# Side-chain swaps in a minibinder against a bacterial aminotransferase

This site on a bacterial DegT/DnrJ/EryC1/StrS family aminotransferase posed a problem of mixed chemistry. Its mostly helical surface placed alanines, valines and a loop tryptophan among glutamates and arginines, so a binder had to cover nonpolar patches while accommodating the charges beside them.

Target sequence: MIPATVETIPFVDLKAAYHRLQSEIDAAVATVLESGWYILGAEGQVFEAAFARYLGLPHVVGVASGTDAVLLALRACGVGPGDEVITVSHTAVATVAAIELCGAIPRLVDVEPDTLTLAPQALEKAITGRTKAIIPVHLYGGPADLRPILTFAEEHGLMVIEDCAQAHGARYAGRLVGTLGDAAAFSFYPTKNLGAMGDGGAVATSRADVAERLRLLRQYGWRERYISEAAGFNSRLDELQAAILRVRLLHLDAENEARRRLAVAYDEQLSGLPLTLPVVRRGDHHVYHLYAIRTARREELRVHLRERGIGTAVHYPVPVHLQPAYARLGYRRGSLPVTEGAALSLLSLPMYPDLSPDAPAIVAKAITQFFNA

Starting minibinder, 73 residues: SSSRDTPADAVARKHKLDLFLAAVEIESVELAARVLDNFRSWAARRGFTPADRETLALMEELYQQLLERVAAR

The predicted pose of the binder on its target:
Amino acid sequence: MIPATVETIPFVDLKAAYHRLQSEIDAAVATVLESGWYILGAEGQVFEAAFARYLGLPHVVGVASGTDAVLLALRACGVGPGDEVITVSHTAVATVAAIELCGAIPRLVDVEPDTLTLAPQALEKAITGRTKAIIPVHLYGGPADLRPILTFAEEHGLMVIEDCAQAHGARYAGRLVGTLGDAAAFSFYPTKNLGAMGDGGAVATSRADVAERLRLLRQYGWRERYISEAAGFNSRLDELQAAILRVRLLHLDAENEARRRLAVAYDEQLSGLPLTLPVVRRGDHHVYHLYAIRTARREELRVHLRERGIGTAVHYPVPVHLQPAYARLGYRRGSLPVTEGAALSLLSLPMYPDLSPDAPAIVAKAITQFFNA
Amino acid sequence: SSSRDTPADAVARKHKLDLFLAAVEIESVELAARVLDNFRSWAARRGFTPADRETLALMEELYQQLLERVAAR
């Protein structure tokens, strides 16, 4: 048995990513340090323009985190106290936390059983007279089914804010995610497909008015220094992180392609085992922030892989609607059955651009041994 | 100016030039001026290699063109 402190195939390897890009990242960091400008300077503005160009949108506004990106997108779109926002329970807690930080009330709906993204047919039962927005989550790097969601939102006068924290470069029916709703939230947490070396986020939008409100809100509501026109926040993307992201952005598509090649290898090696593999809707482009499988024997498999030095993670072990902090929302066990079943069965396998091309076969061999034992 | 470029110097020079060009593209005189001044300081500490001088000459020319475009509005 391999000791718990030694993994031969780690779940993620941020050192490998740094070493591959070391000279470019070191030059970017040194440039910021030499400049003496650490907040809202050249690197931040240039990164915002570069990411806007990457998306094909006119506006990107850098903020402090992915959570803040959801919060500020909601506020800039006019969502606040007393409003309701529809989203899923099967997501990172940040999505729901941001709704409450905004002063709004989360309304949690179930997910599609195959993609584990928002189930559009659940929207009619969740909407109320207080509903102002829907947040579809492009979970694990796979797009939510945006067309019926956008149609529903248009019919009811709702804003759509895409949570793209796990989906940089993914495409829905040929279009980049984050370009179809009223605003999009991105996270640059280090393990994301486009990751900084600390916290970071951004909001993307086609709307100049939303972009202007975001720039006010992220800096205390200042149009003029020291004069708050609105109650705002302290939420800026640091120059050091923007400089790193500007380097990393140049490599995003190539790194996503490497992830997709690894996913093809996993799909081929795991085919025929009693597992549910990731599903990609026809016409969509998945970027595999995570490669999540499902099995009724999830805990046994997790332990089996750990004993063989293979790192895994669970995304996510307790649905948001069943977490102690969110009991007050009034959901009970059984309320969101697809979400609840997924939480019992999901296991994320190693997936990052620098993972050895041989690793999927090694991981699949260990999984095959588990099911043959 | 007897300093030799290393491979790391070439990467740093390219990064600084790319930042400057992006500042010019978004038409920010303030950002372009600040990036230009930082490049001068970086090059001066290293003795101004021939590549530094060539890059600086291009940056100064483009900066003057930017000033003229902004002033013409």

All structures were predicted, and every binding outcome was computed from their interfaces rather than measured. Each candidate was built from and compared with the baseline, the best design up to that point. Residues belong to the binder unless assigned to the target.

## A12R+K16I

The helix 1 swaps A12R+K16I were predicted to strengthen binding and formed the new baseline. A12 had only grazed target A27, whereas the longer R12 lay against target A27 and A30. I16 gave up the lysine's hydrogen bond to target T31 and salt bridge with target E34, keeping a faint contact with the threonine. The added packing may have outweighed these losses, but the swaps were not separated.

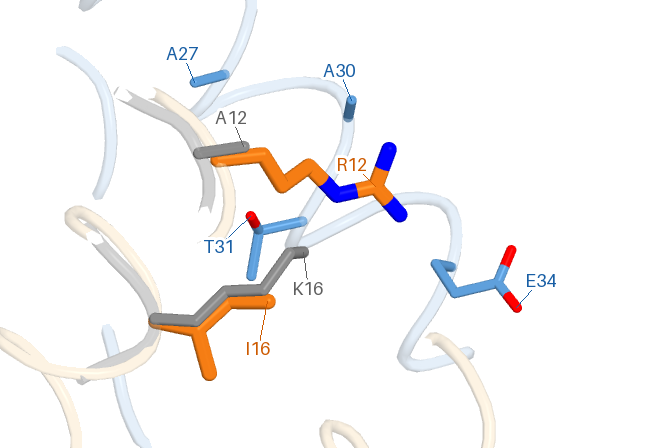
A12R+K16I near target A27, A30, T31 and E34, with old side chains in gray, new ones in orange and target residues in blue. Only one of the repeated predictions is pictured each time, with dashes for its possible hydrogen bonds; the text goes by what most predictions agree on, which may be fewer bonds.

## H15F

H15F underperformed the baseline in silico and was dropped. In helix 1, H15 had rested on target A28 and T31 and hydrogen-bonded to target E43 and R246. Phenylalanine touched all four, plus target V247, but its ring could form neither hydrogen bond. Broader nonpolar contact apparently did not compensate for depriving the charged residues of a polar partner.

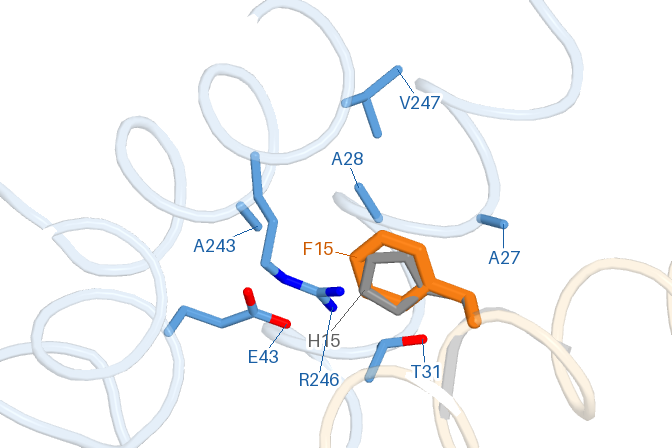
H15F among target A28, T31, E43, R246 and V247.

## A23T+R34N

Predicted affinity was higher with A23T+R34N, and both swaps were carried forward. In helix 1, A23 had brushed target V46, and T23 brushed target A42 as well. In helix 2, N34 sat against target W37, as the arginine had. Elsewhere, R12 gained contact with target T31. These small differences did not clearly explain the improvement.

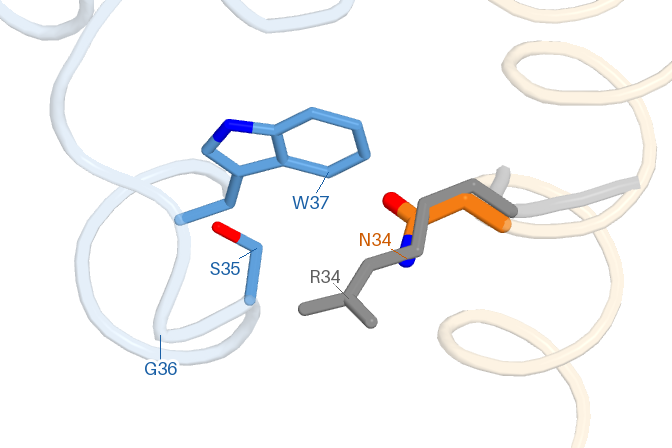
R34N beside target S35, G36 and W37.

## D18W+L19Y

Introducing D18W+L19Y into helix 1 was predicted to weaken binding greatly, so the baseline stood. L19 had nestled among target A42, E43, V46 and R246, while D18 only skimmed that arginine. The candidate could not be placed reliably on the target. Two bulky aromatic rings may have crowded this patch, although neither could be blamed individually.

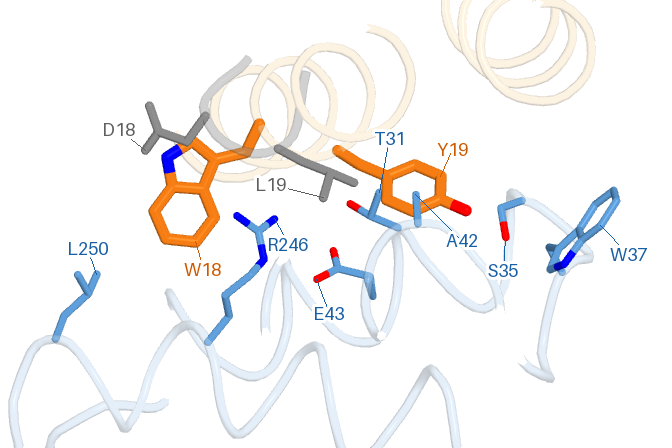
D18W+L19Y with target T31, W37, A42, E43 and R246.

## L19R

The single swap L19R underperformed by a wide margin in silico and was discarded. No dependable binding arrangement emerged. Leucine had covered target A42 and V46 with a compact hydrocarbon group. Arginine probably suited that space poorly, being longer and bringing a positive charge close to target R246.

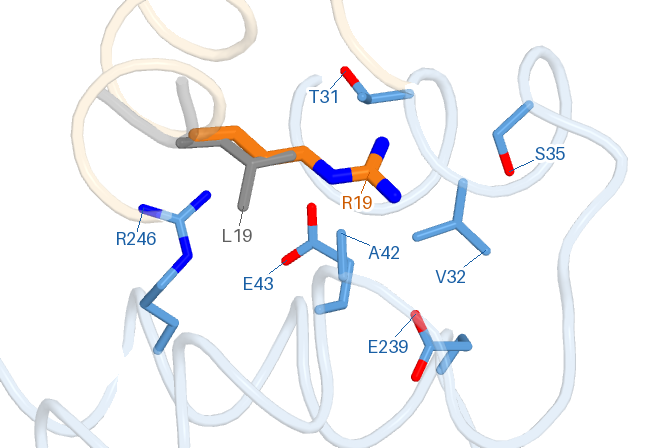
L19R with target T31, S35, A42, E43, E239 and R246.

## R12K+V35I

With R12K+V35I, predicted affinity was much lower, and neither swap was kept. In the baseline, R12 stretched across target A27, A30 and T31 and formed a salt bridge with target E34. Lysine preserved the bridge but packed only against target A30. In helix 2, I35 firmed up valine's marginal contact with target A42. Lost coverage at position 12, extra bulk at 35, or both could have been responsible.

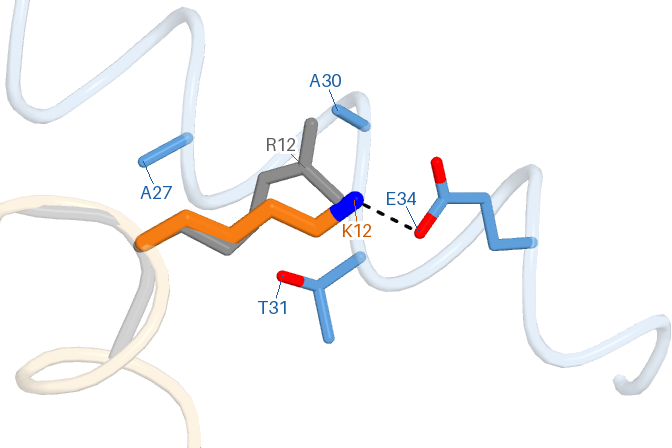
R12K beside target A27, A30, T31 and E34.

## R12Y+N38Q

R12Y+N38Q was expected to hurt binding and was set aside. Tyrosine still lay on target A30 and T31 but lost target A27 and, being neutral, the salt bridge. In helix 2, Q38 retained asparagine's contact with target S35 and added a hydrogen bond to the backbone of target T31, while H15 picked up target A27. These additions seemingly failed to offset the loss of arginine.

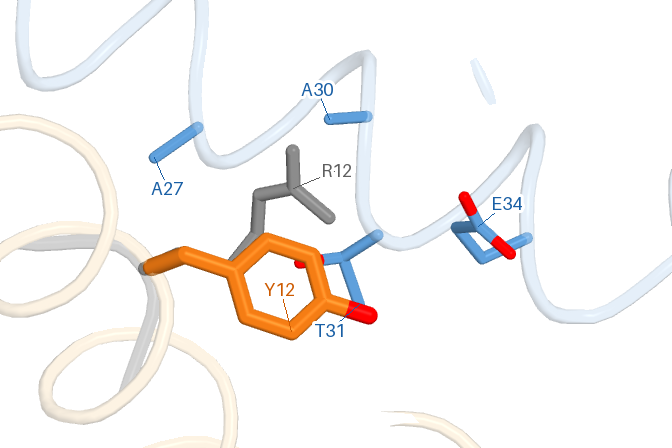
R12Y against target A27, A30, T31 and E34.

## L31A+L56A

The candidate carrying L31A+L56A underperformed severely in silico and was not retained. Its position on the target was uncertain. L31, in helix 2, had spanned target W37, G41, A42 and Q45, a stretch that alanine was probably too short to cover. L56, in helix 3, had made no consistent target contact, but shortening it may have disturbed the binder's own fold.

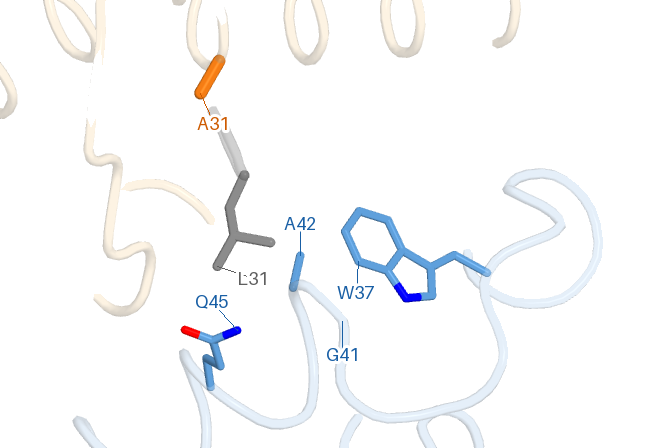
L31A, with the variant laid onto the earlier design's pose, near target W37, G41, A42 and Q45.

## H15Y

H15Y left predicted affinity essentially unchanged, and histidine stayed in the baseline. Tyrosine kept the hydrogen bonds to target E43 and R246 and packed against both, along with target A27, A28 and T31. Meanwhile, R12 lost contact with target T31, and L19 with target A42. Since tyrosine differs from phenylalanine only by a hydroxyl, the comparison suggested that hydrogen bonding mattered more here than ring size.

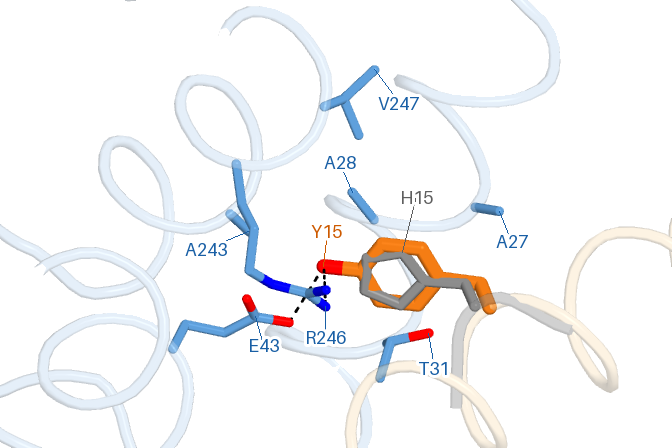
H15Y among target A27, A28, T31, E43 and R246.

## N34R

The reversal N34R performed about as well as the baseline in silico, and N34 remained. Either side chain rested on target W37, and with arginine present, W42 also settled against target E34. This indifference suggested that A23T had supplied most of the earlier gain from A23T+R34N, despite its light contacts.

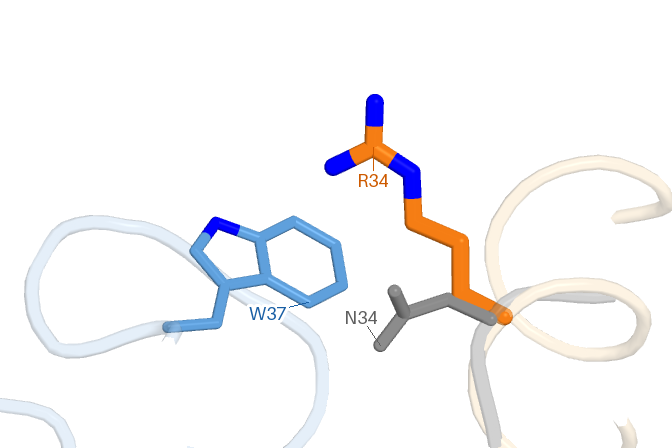
N34R next to target W37.

## V35L+W42Y

The helix 2 pair V35L+W42Y was predicted to weaken binding sharply and was rejected. L35 pressed more fully on target A42 than valine had. Y42 lost the tryptophan's glancing contact with target E34, and R12 came away from target T31. The contacts did not account for so large a decline. Both candidates that enlarged V35 fared poorly, but each carried a second swap.

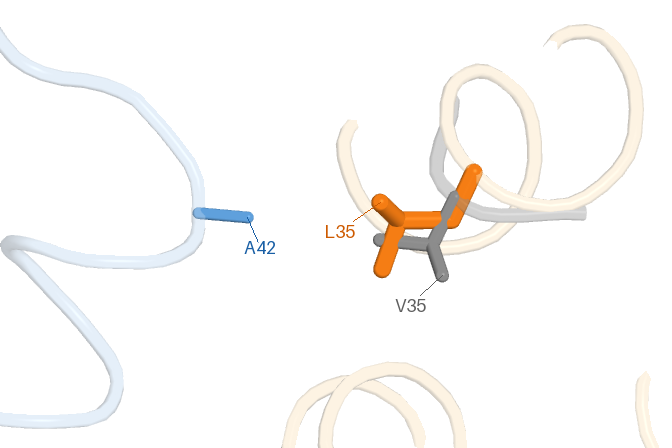
V35L next to target A42.

## D18E+L19D

Predicted affinity was far lower for D18E+L19D, leaving the baseline in place. Modelling produced no trustworthy complex. D18E merely lengthened an acidic side chain at the fringe of target R246. L19D, the more drastic chemical change, put a carboxylate where leucine had met target A42, E43 and V46, plausibly sacrificing nonpolar packing and repelling the glutamate.

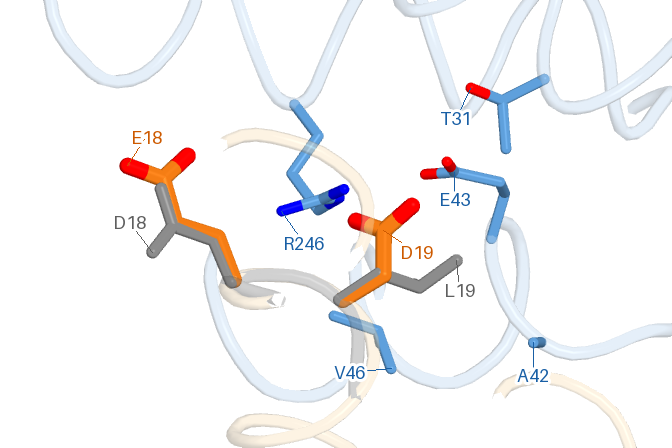
D18E+L19D, with the variant laid onto the earlier design's pose, near target A42, E43, V46 and R246.

## A22G

A22G outperformed the baseline in silico and was adopted. Removing this helix 1 methyl group reduced packing against target V46 to a light touch, while I26 gained contact with target Q45. Glycine usually costs helix stability, but here the smaller residue may have let the next turn settle closer to the target.

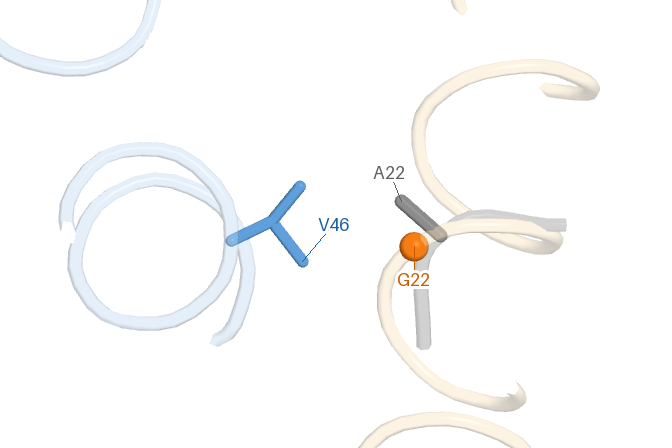
A22G opposite target V46.

## R12Y+G22V

Combining R12Y+G22V was expected to hurt binding substantially, and the pair was not carried forward. Y12 lay against target A30, T31 and E34, without arginine's salt bridge or its contact with target A27. V22 restored packing on target V46, yet I26 lost target Q45. This fitted the idea that bulk at position 22 held the helix away, although the tyrosine may have shared the cost.

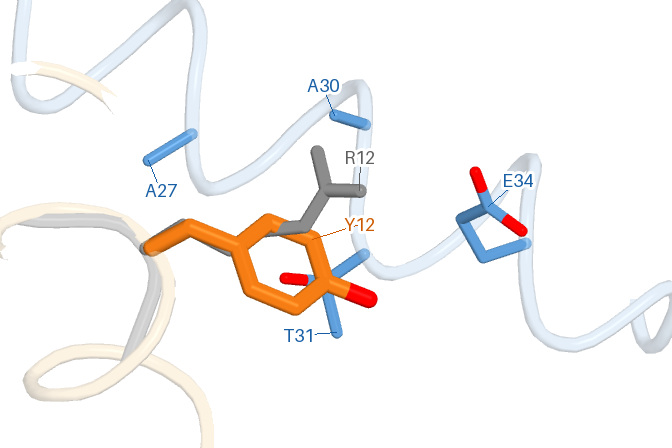
R12Y alongside target A27, A30, T31 and E34.

## R12T

On its own, R12T gave much lower predicted affinity, so arginine was retained. The binder shifted, and T12 touched target S206 and hydrogen-bonded to the backbone of target A208 in place of arginine's former partners. I26 lost target Q45, and both L31 and N34 lost target W37. The reach and charge of R12 therefore appeared to help position the whole binder.

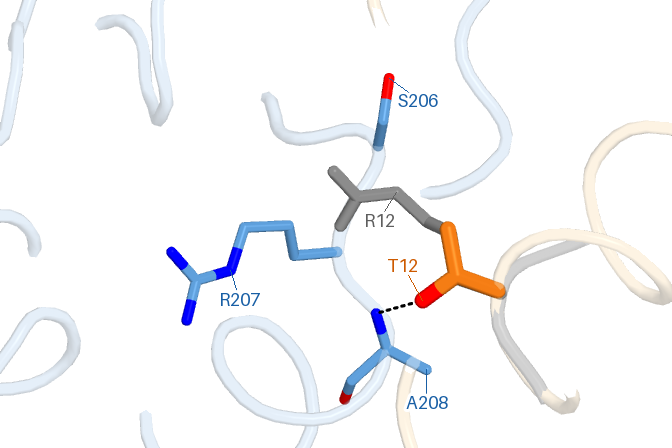
R12T, with the old binder laid onto the new pose, near target S206, R207 and A208.

## V11S+L19Q

In silico, the helix 1 swaps V11S+L19Q greatly underperformed the baseline and were abandoned. V11 had packed against target S23, whereas serine only grazed target S23 and A27. Q19 kept target A42 and E43 and hydrogen-bonded to the latter, but lost target V46 and R246. R12 also lost target A27 and its salt bridge with target E34. The new hydrogen bond was apparently a poor exchange for these contacts.

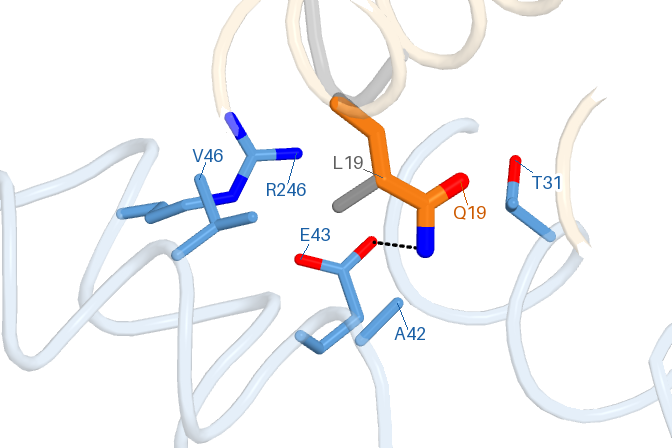
L19Q among target T31, A42, E43, V46 and R246.

## A12R+K16I+A22G+A23T+R34N

The best design overall carried A12R+K16I+A22G+A23T+R34N. It far outperformed the starting minibinder in silico, and its interface was predicted with confidence.

Final sequence: SSSRDTPADAVRRKHILDLFLGTVEIESVELAANVLDNFRSWAARRGFTPADRETLALMEELYQQLLERVAAR

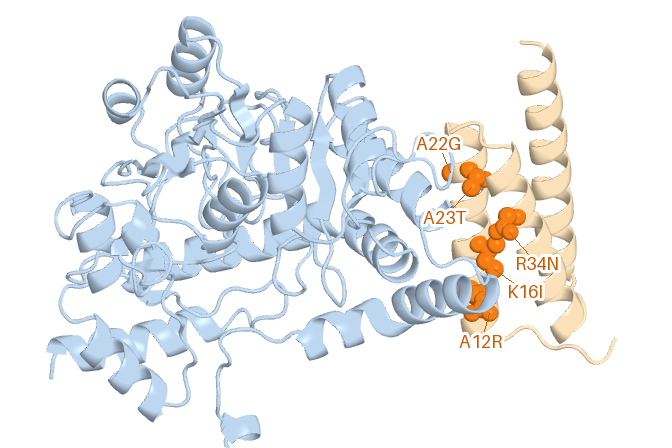
The whole final complex, with the target in pale blue, the binder in pale orange and side chains that differ from the start as orange spheres.

## What the predictions favored

Helix 1 carried much of the modelled interface. Position 12 favored arginine, which combined packing across target A27, A30 and T31 with a salt bridge to target E34. Position 15 favored a ring able to hydrogen-bond to target E43 and R246, either histidine or tyrosine. Position 19 favored leucine against target A42, E43, V46 and R246, and glycine at 22 accompanied packing of I26 on target Q45.

On helix 2, the favored designs kept nonpolar L31 over target W37, G41, A42 and Q45, while position 34 accepted asparagine or arginine. V11 on target S23, N38 on target S35, and salt bridges from E25 to target R53 and from R45 to target E34 completed the interface, though none was tested alone.

The predictions argued against threonine at 12, phenylalanine at 15 and arginine at 19. Paired swaps also cautioned, less conclusively, against lysine or tyrosine at 12, aromatic, acidic or amide side chains at 19, added bulk at 22 or 35, and shortening L31.